# Substitutions in a nanobody designed against PadR

The target was the regulatory protein PadR, a PadR family transcriptional regulator from the Terrabacteria group.

Target sequence: MNTISSDVIRGYIDTIILFLLLNGPSYGYAISKEIREKSDDKYVIKETTLYSAFSRMQKNGYIQSYAGQAENGKKRTYYTITDEGRRHYRDKCEEWVLTKDVIERFITEE

Starting nanobody, numbered sequentially rather than by an antibody scheme: QWQLVESGGGLVQAGGSLRLSCTASGFTLSNYPTAWYRQTAGNEREWVAFILSEDTTDYAKSVKGRFTISRDNAKNTVYLQMNSLKPEDTAVYYCATQSDGGGPGGFSHWGQGTPVTVSS

Modelled complex:
């Protein structure tokens, strides 16, 4: 399988995006590009999925948005992570450690 | 052609202050976000501060309350006022603008950096 299935990654989309915002502001296209590059092309996020995650995380207080411009003068939304977003990211990292431990007890080679 | 030039770096004692400047040419700074990043030897560039407008700024937790980012539109310049400096603030400071996915946070245009050394 050349790419990860949507069902497998669904629970960690927000965590992946928060990771990319830990070191400063970013925007949709840049985040989408970084996800593809850092996953070695194994995950290409759909635009609708990405903006749905932004909306959810804004509602939950994990990110803030700022209106700005792209180089061509068109509108562009920039995002920054909040203190609550950083805490959520850390909680999900701890959850992943437990999740990985549990699952690996049942998925073994021999 | 877009250019950013940082200045104002130098040697300062712990507890002291320093103001960095980032002057843009070839474009109007206020139309785009500007960020400050810093880098120590052997490490990736670390985000410090972000300004989109006079009312829209944000800071890394490590500098919040000590550093202030501001902009002078008439001079096409962004400032980083650094107060209560600590030895761990020692780094080369870069300003960056315009995101196209090429660097940290997607910022595509970077200055050459201004070194800051904070001695104890």
């Amino acid at each position: 399988m050349n790419t990860i299935s949507s069902d497998v990654i669904r629970g960690y989309i927000d965590t992946i995006i928060l990771f990319l915002l830990l070191n400063g502001p970013s925007y949709g296209y840049a985040i989408s590009k970084e996800i593809r590059e850092k996953s070695d092309d194994k995950y290409v996020i759909k635009e609708t999925t990405l903006y749905s995650a932004f909306s959810r995380m804004q509602k939950n207080g994990y990110i803030q948005s700022y209106a700005g411009q792209a180089e061509n003068g068109k509108k562009r939304t920039y995002y920054t992570i909040t203190d609550e977003g950083r805490r959520h990211y850390r909680d999900k990292c701890e959850e992943w450690v437990l999740t990985k431990d549990v699952i690996e007890r049942f998925i073994t080679e021999e | 052609q877009w250019q950013l030039v940082e200045s104002g770096g130098g040697l300062v004692q712990a507890g002291g202050s320093l103001r960095l400047s980032c002057t843009a040419s070839g474009f109007t700074l206020s139309n785009y976000p500007t960020a400050w990043y810093r880098q120590t030897a052997g490490n990736e560039r670390e985000w410090v501060a972000f300004i989109l407008s006079e009312d829209t700024t944000d800071y890394a937790k490590s500098v919040k309350g000590r550093f202030t980012i501001s902009r002078d539109n008439a001079k096409n310049t962004v400032y980083l006022q650094m107060n209560s400096l600590k030895p761990e603030d020692t780094a080369v400071y870069y300003c960056a603008t315009q995101s196209d996915g090429g660097g940290p946070g997607g910022f595509s245009h970077w200055g050459q950096g201004t070194p800051v050394t904070v001695s104890s």

No experiment stands behind these structures or binding outcomes; all are computed predictions.

## F50M and G106W

Introduced together, F50M and G106W were predicted to impair binding. In the starting nanobody, F50 in CDR2 rested against target P25 and Y66, while G106 in CDR3 only grazed target Y27 and A30. The mutant could not be placed reliably on the target, so its contacts were unknown. Losing an aromatic ring or inserting a bulky one could each have been responsible. The starting design remained the parent sequence.

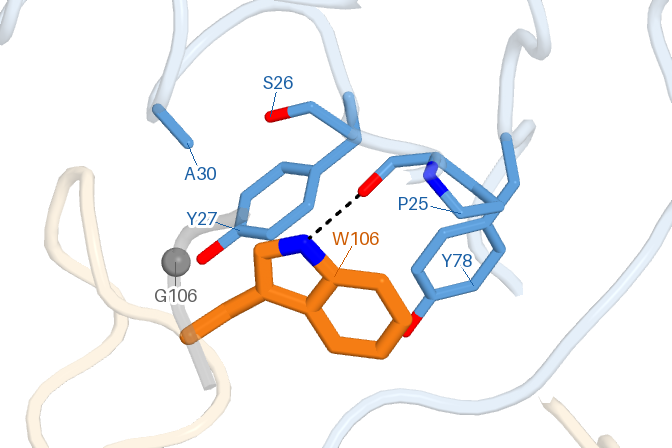
G106W near target P25, S26, Y27 and A30, with the old side chain in gray, the new one in orange and target residues in blue. Dashes in these pictures mark polar contacts in a single prediction; the description keeps to bonds found in a majority of the models.

## Y32H

The Y32H mutant was expected to bind more tightly than the parent sequence. In CDR1, histidine lay against the target's loop residue E71, just as tyrosine had. The differences appeared elsewhere: binder D100 formed a salt bridge with target R76, and binder Q98 and S99 met target Y78 and E71, respectively, although binder F50 left target Y66. The smaller side chain may have let the neighbouring CDR3 settle closer. Y32H was carried forward.

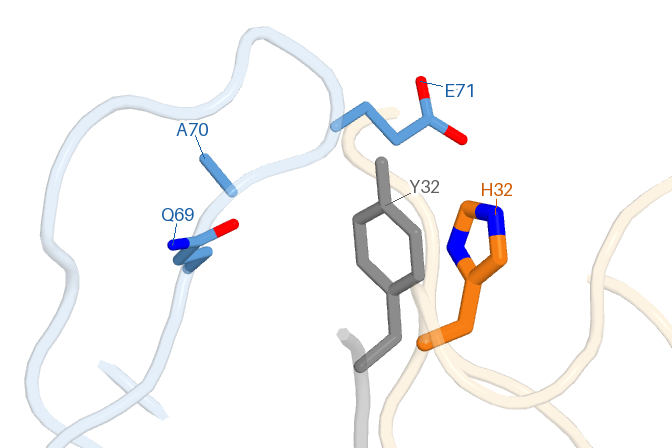
Y32H beside target Q69, A70 and E71.

## D58Y

When D58Y was made, the nanobody was predicted to bind worse. D58 in CDR2 had hydrogen-bonded to Y66 and T80 on the target's strands. Tyrosine still touched Y66 but made neither bond, and contacts of binder F50 with target T80 and binder T56 with target Y66 also disappeared. A short carboxylate probably suited these hydroxyl-bearing target residues better than a large ring did. D58 was retained.

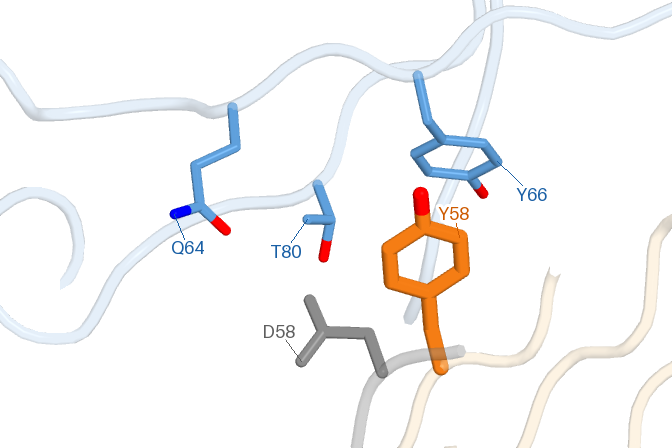
D58Y with target Q64, Y66 and T80.

## F50W, D58G and G106F

The computed verdict on F50W, D58G and G106F together was a loss. W50 kept the phenylalanine's contacts with target P25, Y78 and T80 and added Y66, while F106 spread across target P25, S26, Y27 and Y78. G58, however, gave up the aspartate's hydrogen bonds. The nanobody also shifted, and its G105 backbone lost a hydrogen bond to target E34. The extra aromatic surface may not have repaid those polar losses, but no single substitution could be blamed. None was kept.

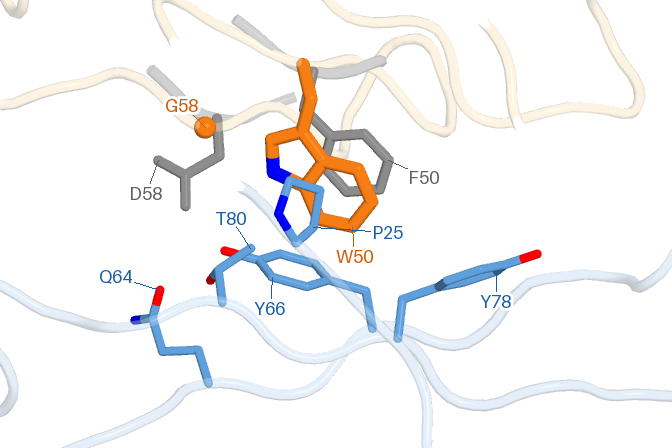
F50W and D58G among target P25, Y66, Y78 and T80.

## D58H

Predicted affinity after D58H was reduced. Histidine preserved the hydrogen bond to target Y66, but leaned on target T80 without bonding to it. Binder F50 also lost touch with that threonine, while binder W2 reached target E71. As with tyrosine, a ring seemed a poorer fit than the compact, charged aspartate, even one able to form hydrogen bonds. The parent sequence was unchanged.

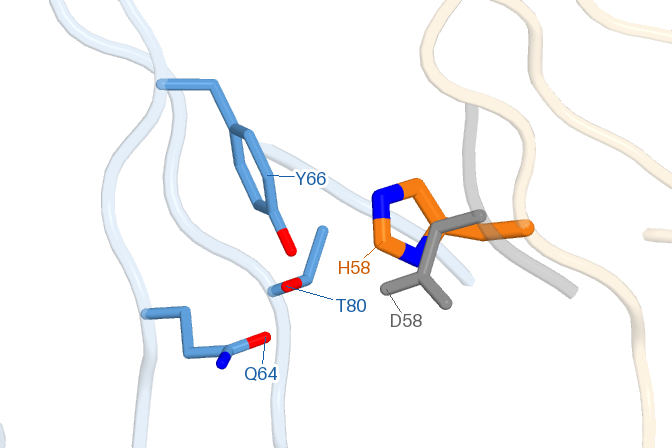
D58H facing target Q64, Y66 and T80.

## G106P

With G106P in place, modelled binding was stronger than for the parent sequence. Glycine had hardly reached target Y27 and A30, whereas proline sat against target S26 and Y27. Binder Q98 gained a hydrogen bond to target R76, and binder W2 met target E71. Binder S99 left that glutamate, and the bond from the binder's G105 backbone to target E34 was lost. Proline offers a small nonpolar surface and restricts backbone motion, and either property could have helped this glycine-rich loop. G106P joined the parent sequence.

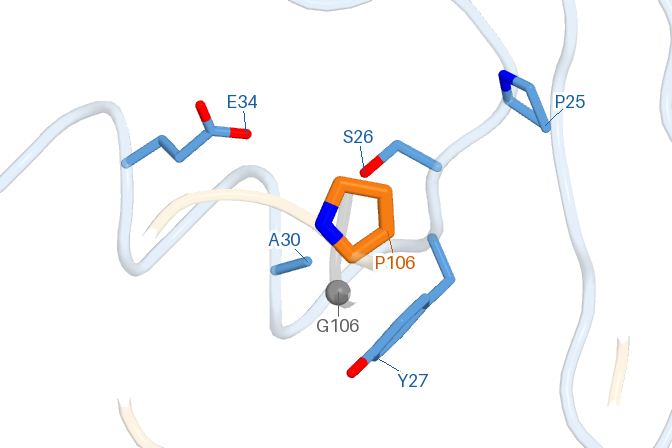
G106P next to target P25, S26, Y27 and A30.

## P33A and P104S

Introducing P33A and P104S was predicted to improve binding. In CDR1, alanine maintained the proline's contact with target Y78. In CDR3, P104 had lacked a steady partner, but serine hydrogen-bonded to E37 on a target helix. Binder S53 also met target Q69, while binder D58 lost its bond to target T80. A hydroxyl donating to a carboxylate was a plausible source of the gain, although the substitutions were not tested separately. Both were carried forward.

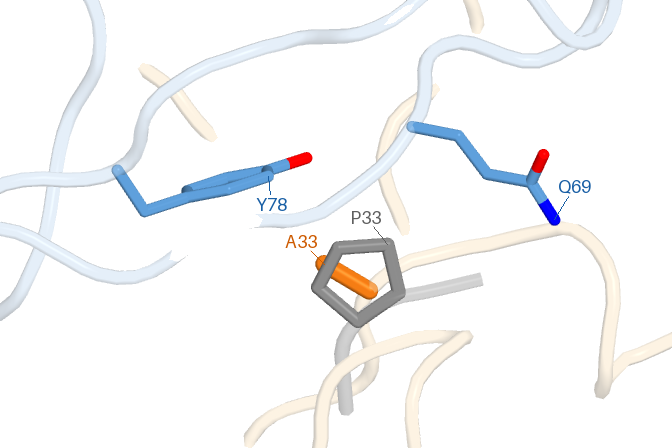
P33A with target Q69 and Y78.

## F107G

The F107G mutant was expected to bind far less tightly than the parent sequence. F107 in CDR3 had rested on P25 in a target loop, and with glycine there no dependable model of the complex emerged. Aromatic rings pair well with proline rings, so removing this one probably cost an important nonpolar contact and may also have loosened CDR3. F107 stayed.

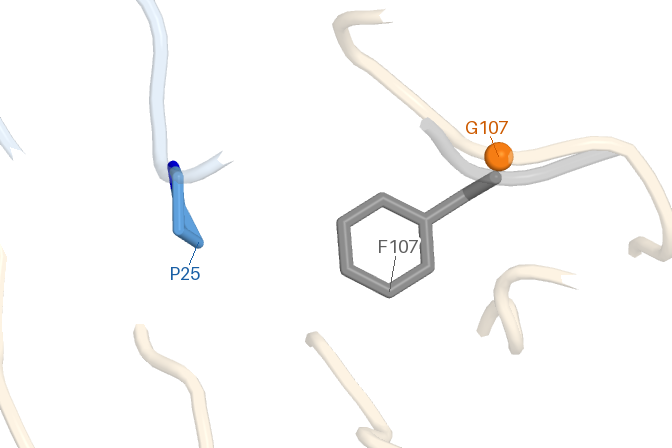
F107G opposite target P25.

## D58M and G105Y

Once D58M and G105Y were made, the nanobody was predicted to bind worse. Methionine touched target Y66 and T80 but lacked the aspartate's hydrogen bond to Y66. In CDR3, G105 had only skirted the target helix, whereas tyrosine covered its Y29, A30, K33 and E34. Meanwhile, binder F50 exchanged target Y66 and T80 for Y78, and the binder's G103 backbone lost its hydrogen bond to target K33. The broader contact apparently did not compensate for the lost bonds, and the pair was discarded.

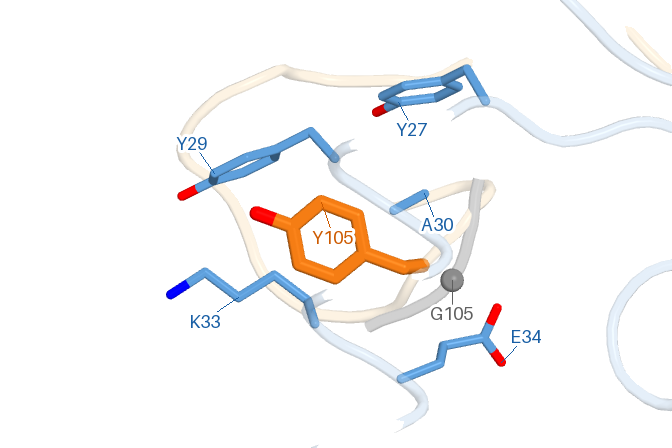
G105Y alongside target Y29, A30, K33 and E34.

## G102L

The predicted effect of G102L was neutral. Like the glycine before it, this CDR3 leucine made only glancing contact with target K33. A larger hydrophobic side chain presumably offered little without a surface to bury itself against. The parent sequence kept G102.

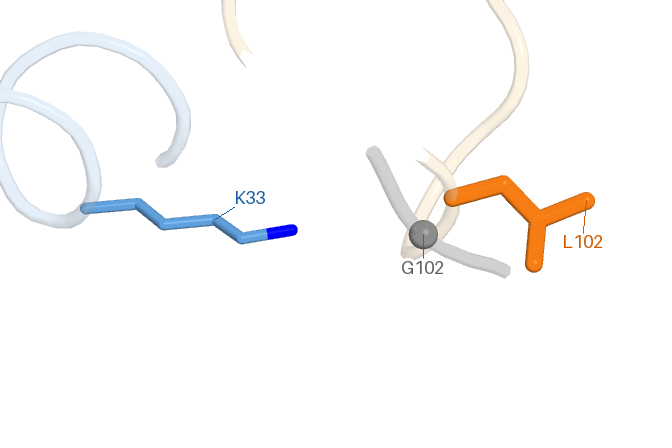
G102L near target K33.

## D58F and S104Y

Computed affinity after D58F and S104Y was greatly reduced. In the parent sequence, D58 had hydrogen-bonded to target Y66, and S104 to target E37. The mutant's position on the target was too uncertain to read new contacts from it. Both substitutions replaced a small polar group with a bulky aromatic one, which may have disrupted those bonds, but their shares of the loss were unknown. Neither was adopted.

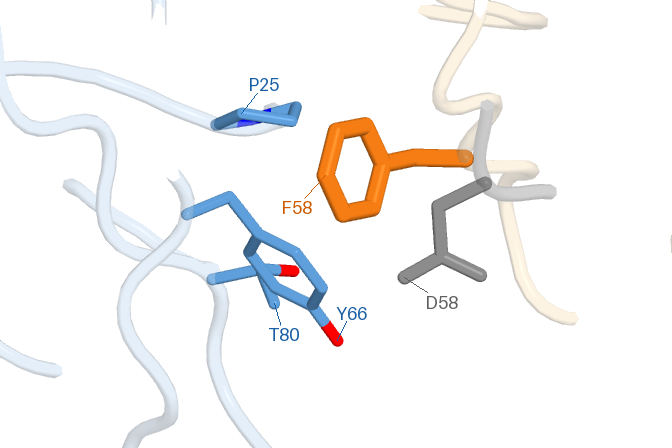
D58F with target P25, Y66 and T80.

## F50H

With F50H in place, predicted binding was far weaker than for the parent sequence. Phenylalanine had spanned target P25, Y66 and T80, but histidine reached only P25. The nanobody moved, separating binder H32, A33 and W47 from target E71, Y78 and P25, respectively, and forming alternative contacts with target Q69 and Y66. This suggested that the hydrophobic phenyl ring helped seat the whole interface in a way the smaller, more polar imidazole could not. F50 was retained.

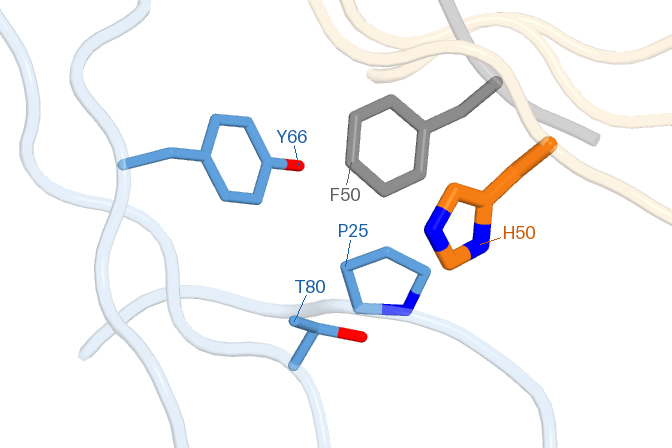
F50H among target P25, Y66 and T80.

## G105V

On its own, G105V was predicted to impair binding. Glycine had brushed target A30 and E34, and valine made similarly faint contact with target Y27 and A30. Binder S104 gained contact with target K33 and E34, but binder S53 and D100 no longer rested on target Q69 and E71. The bond between the binder's G103 backbone and target K33 vanished, as in the mutant containing G105Y. Glycine may have permitted a loop shape that larger residues disfavoured, and it was kept.

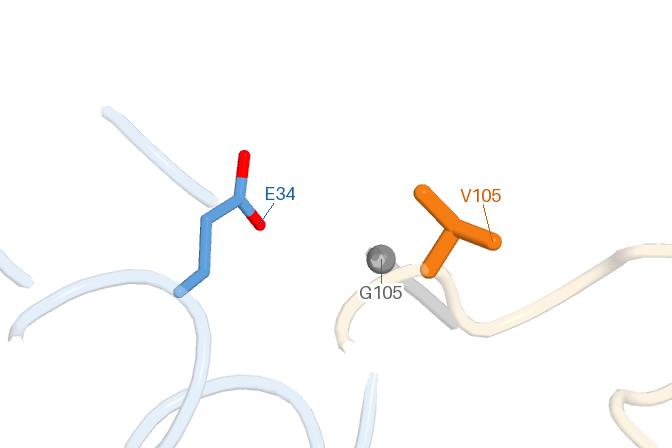
G105V beside target E34.

## N31F, D100Y and P106V

The mutant combining N31F, D100Y and P106V was expected to bind far less tightly than the parent sequence. Position 31 in CDR1 remained marginal to the interface, and V106 preserved the proline's contacts with target S26 and Y27. Y100 still touched target E71 but lost the aspartate's hydrogen bonds to it and the salt bridge to target R76. Binder G103 also lost its bond to target K33. These polar losses may have outweighed the relief of removing a negative charge near target E71, although D100Y was not isolated. All three were dropped.

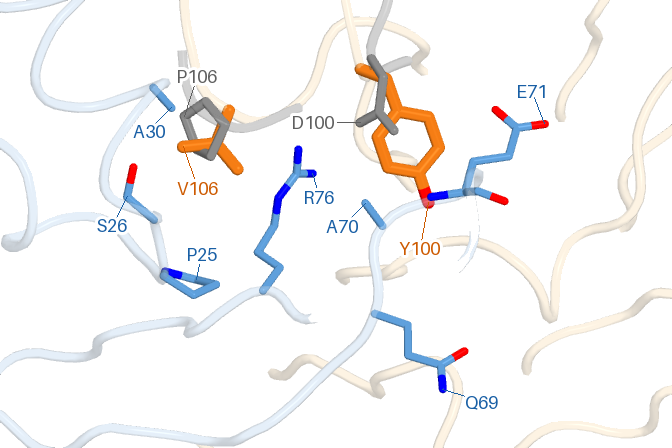
P106V and D100Y with target P25, S26, E71 and R76.

## F50W, L52G and G102R

When F50W, L52G and G102R were combined, the nanobody was predicted to bind much worse. Previously, F50 had contacted target P25, Y66 and T80, its CDR2 neighbour L52 had lain against target Y66 and Y78, and G102 had scarcely met target K33. The mutant gave no trustworthy binding arrangement. Enlarging one hydrophobic side chain while deleting its neighbour may have spoiled the fit, and arginine near a target lysine could have added repulsion. The parent sequence stood.

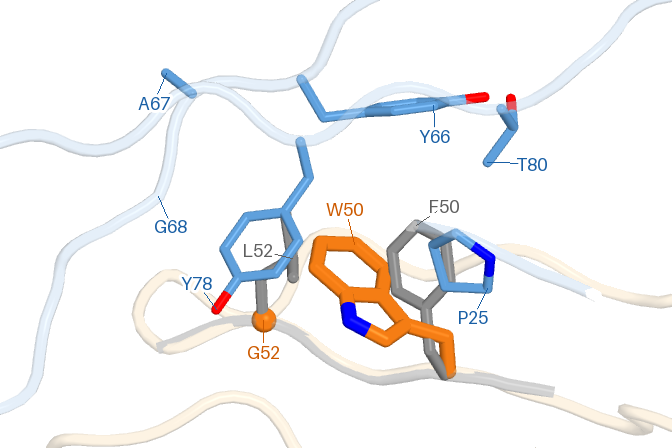
F50W and L52G laid onto the parent's pose, with target P25, Y66, Y78 and T80.

## F107Y

For F107Y, the computed verdict was a loss. Phenylalanine had sat against target P25, but tyrosine only grazed it, and binder S104 lost its hydrogen bond to target E37. The added hydroxyl may have been hard to accommodate, displacing the ring. Keeping a ring cost less than replacing it with glycine, but phenylalanine was preferred to both and remained.

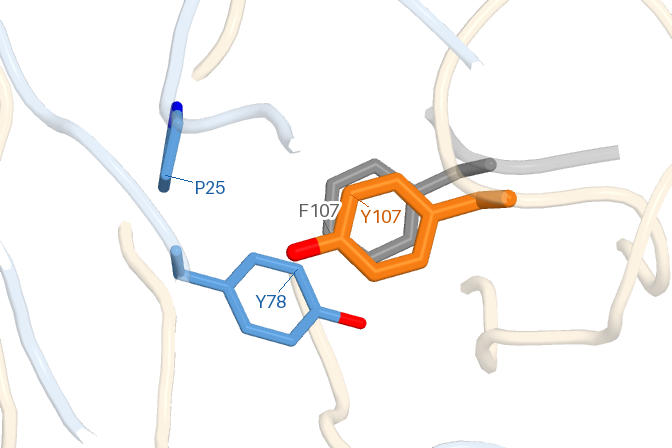
F107Y near target P25 and Y78.

## F50I

Modelled affinity after F50I was reduced. Isoleucine held on to target P25 but did not reach Y66 or T80. Binder S53, D100 and F107 also lost their packing against target Q69, E71 and P25, respectively. The penalty was milder than with histidine, suggesting that hydrophobicity met part of the need here and that the phenyl ring's reach and flat shape also mattered. F50I was not kept.

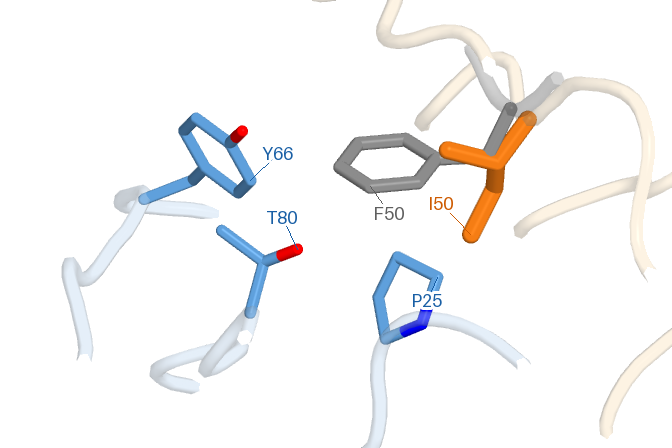
F50I with target P25, Y66 and T80.

## H32I

With H32I in place, predicted binding was about the same as for the parent sequence. Isoleucine took over the histidine's contact with target E71. Binder Q98 gained interactions with target Q69 and A70, while binder S53, D58 and D100 gave up some of theirs. The tie suggested that the earlier benefit of histidine owed more to being smaller than tyrosine than to imidazole chemistry. H32 stayed.

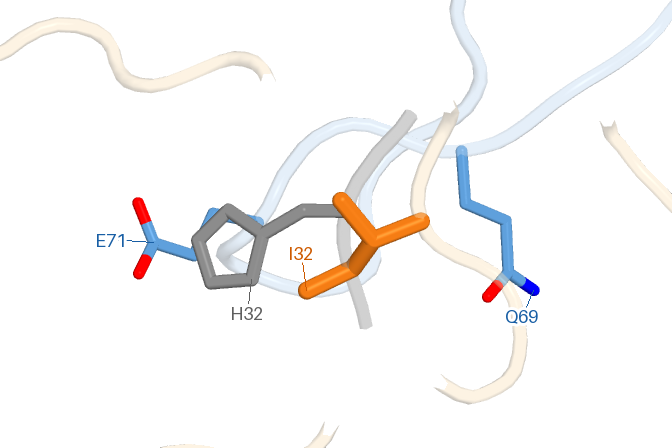
H32I beside target Q69 and E71.

## L52I, T56S and S99K

Introduced together, L52I, T56S and S99K were predicted to improve binding. I52 retained the leucine's contacts with target Y66 and Y78 and extended along the strand to A67 and G68. S56 in CDR2 touched target Y66 less than threonine had, and K99 in CDR3, like serine, hardly reached target E71, with no salt bridge evident.

Nearby, binder F50 gained target Y78, and binder D58 recovered its hydrogen bond to target T80. Losses included the salt bridge from binder K61 to target D83 and a backbone bond from binder D100 to target E71. A closer fit of CDR2 against the strands was a reasonable explanation, though no substitution could be credited alone. All three were carried forward.

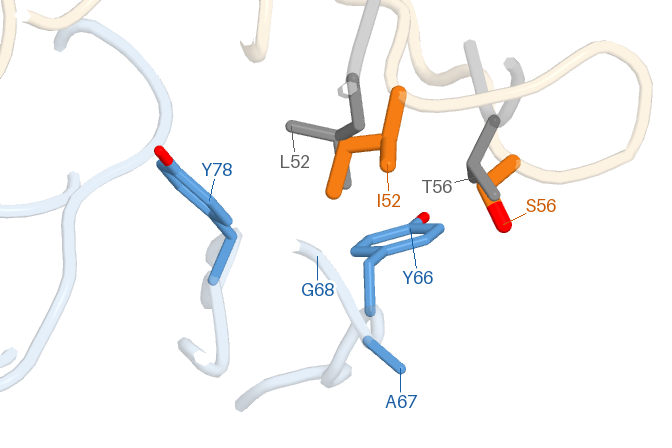
L52I and T56S against target Y66, A67, G68 and Y78.

## The final design

The best design carried Y32H, P33A, L52I, T56S, S99K, P104S and G106P, and was predicted to bind far better than the starting nanobody, with a confidently modelled interface.

Final sequence: QWQLVESGGGLVQAGGSLRLSCTASGFTLSNHATAWYRQTAGNEREWVAFIISEDSTDYAKSVKGRFTISRDNAKNTVYLQMNSLKPEDTAVYYCATQKDGGGSGPFSHWGQGTPVTVSS

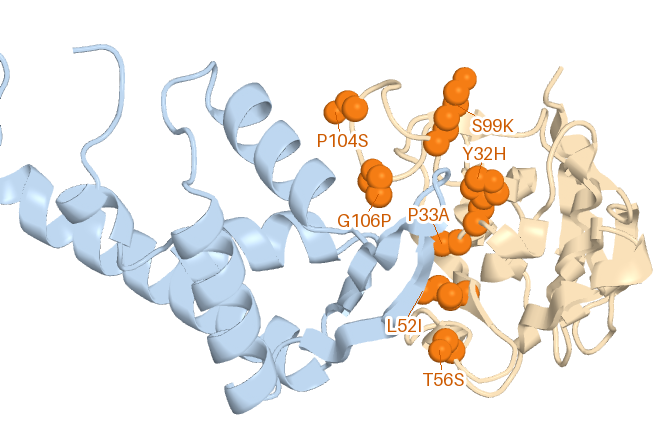
The whole final complex, with the target in pale blue, the binder in pale orange and side chains that differ from the start as orange spheres.

## What this target wants from a binder

The predictions favoured closely fitted nonpolar side chains over the target's P25 loop and the strands bearing Y66, Y78 and T80. Phenylalanine was the best residue tried at binder positions 50 and 107, accompanied by an aliphatic residue at 52 and proline at 106. The binder's framework residues R45 and W47 made backbone hydrogen bonds to target N23, but were never varied.

Around that patch, the predictions favoured short polar side chains: binder D58 for target Y66 and T80, and binder Q98 and D100 for target R76. Of these, only D58 was tested by single substitutions. Histidine or isoleucine suited binder position 32, and glycine at 105 appeared to help the G103 backbone reach target K33. Binder A33 and S104 were favoured as a pair, although the serine's bond to target E37 was not among the final design's main contacts.

The substitutions to avoid, by these predictions, were those that replaced either key phenylalanine, put a ring at binder position 58 or added bulk at 105. Mutants that gained aromatic contact while giving up hydrogen bonds were predicted to bind worse, so a larger contact surface was not enough on its own.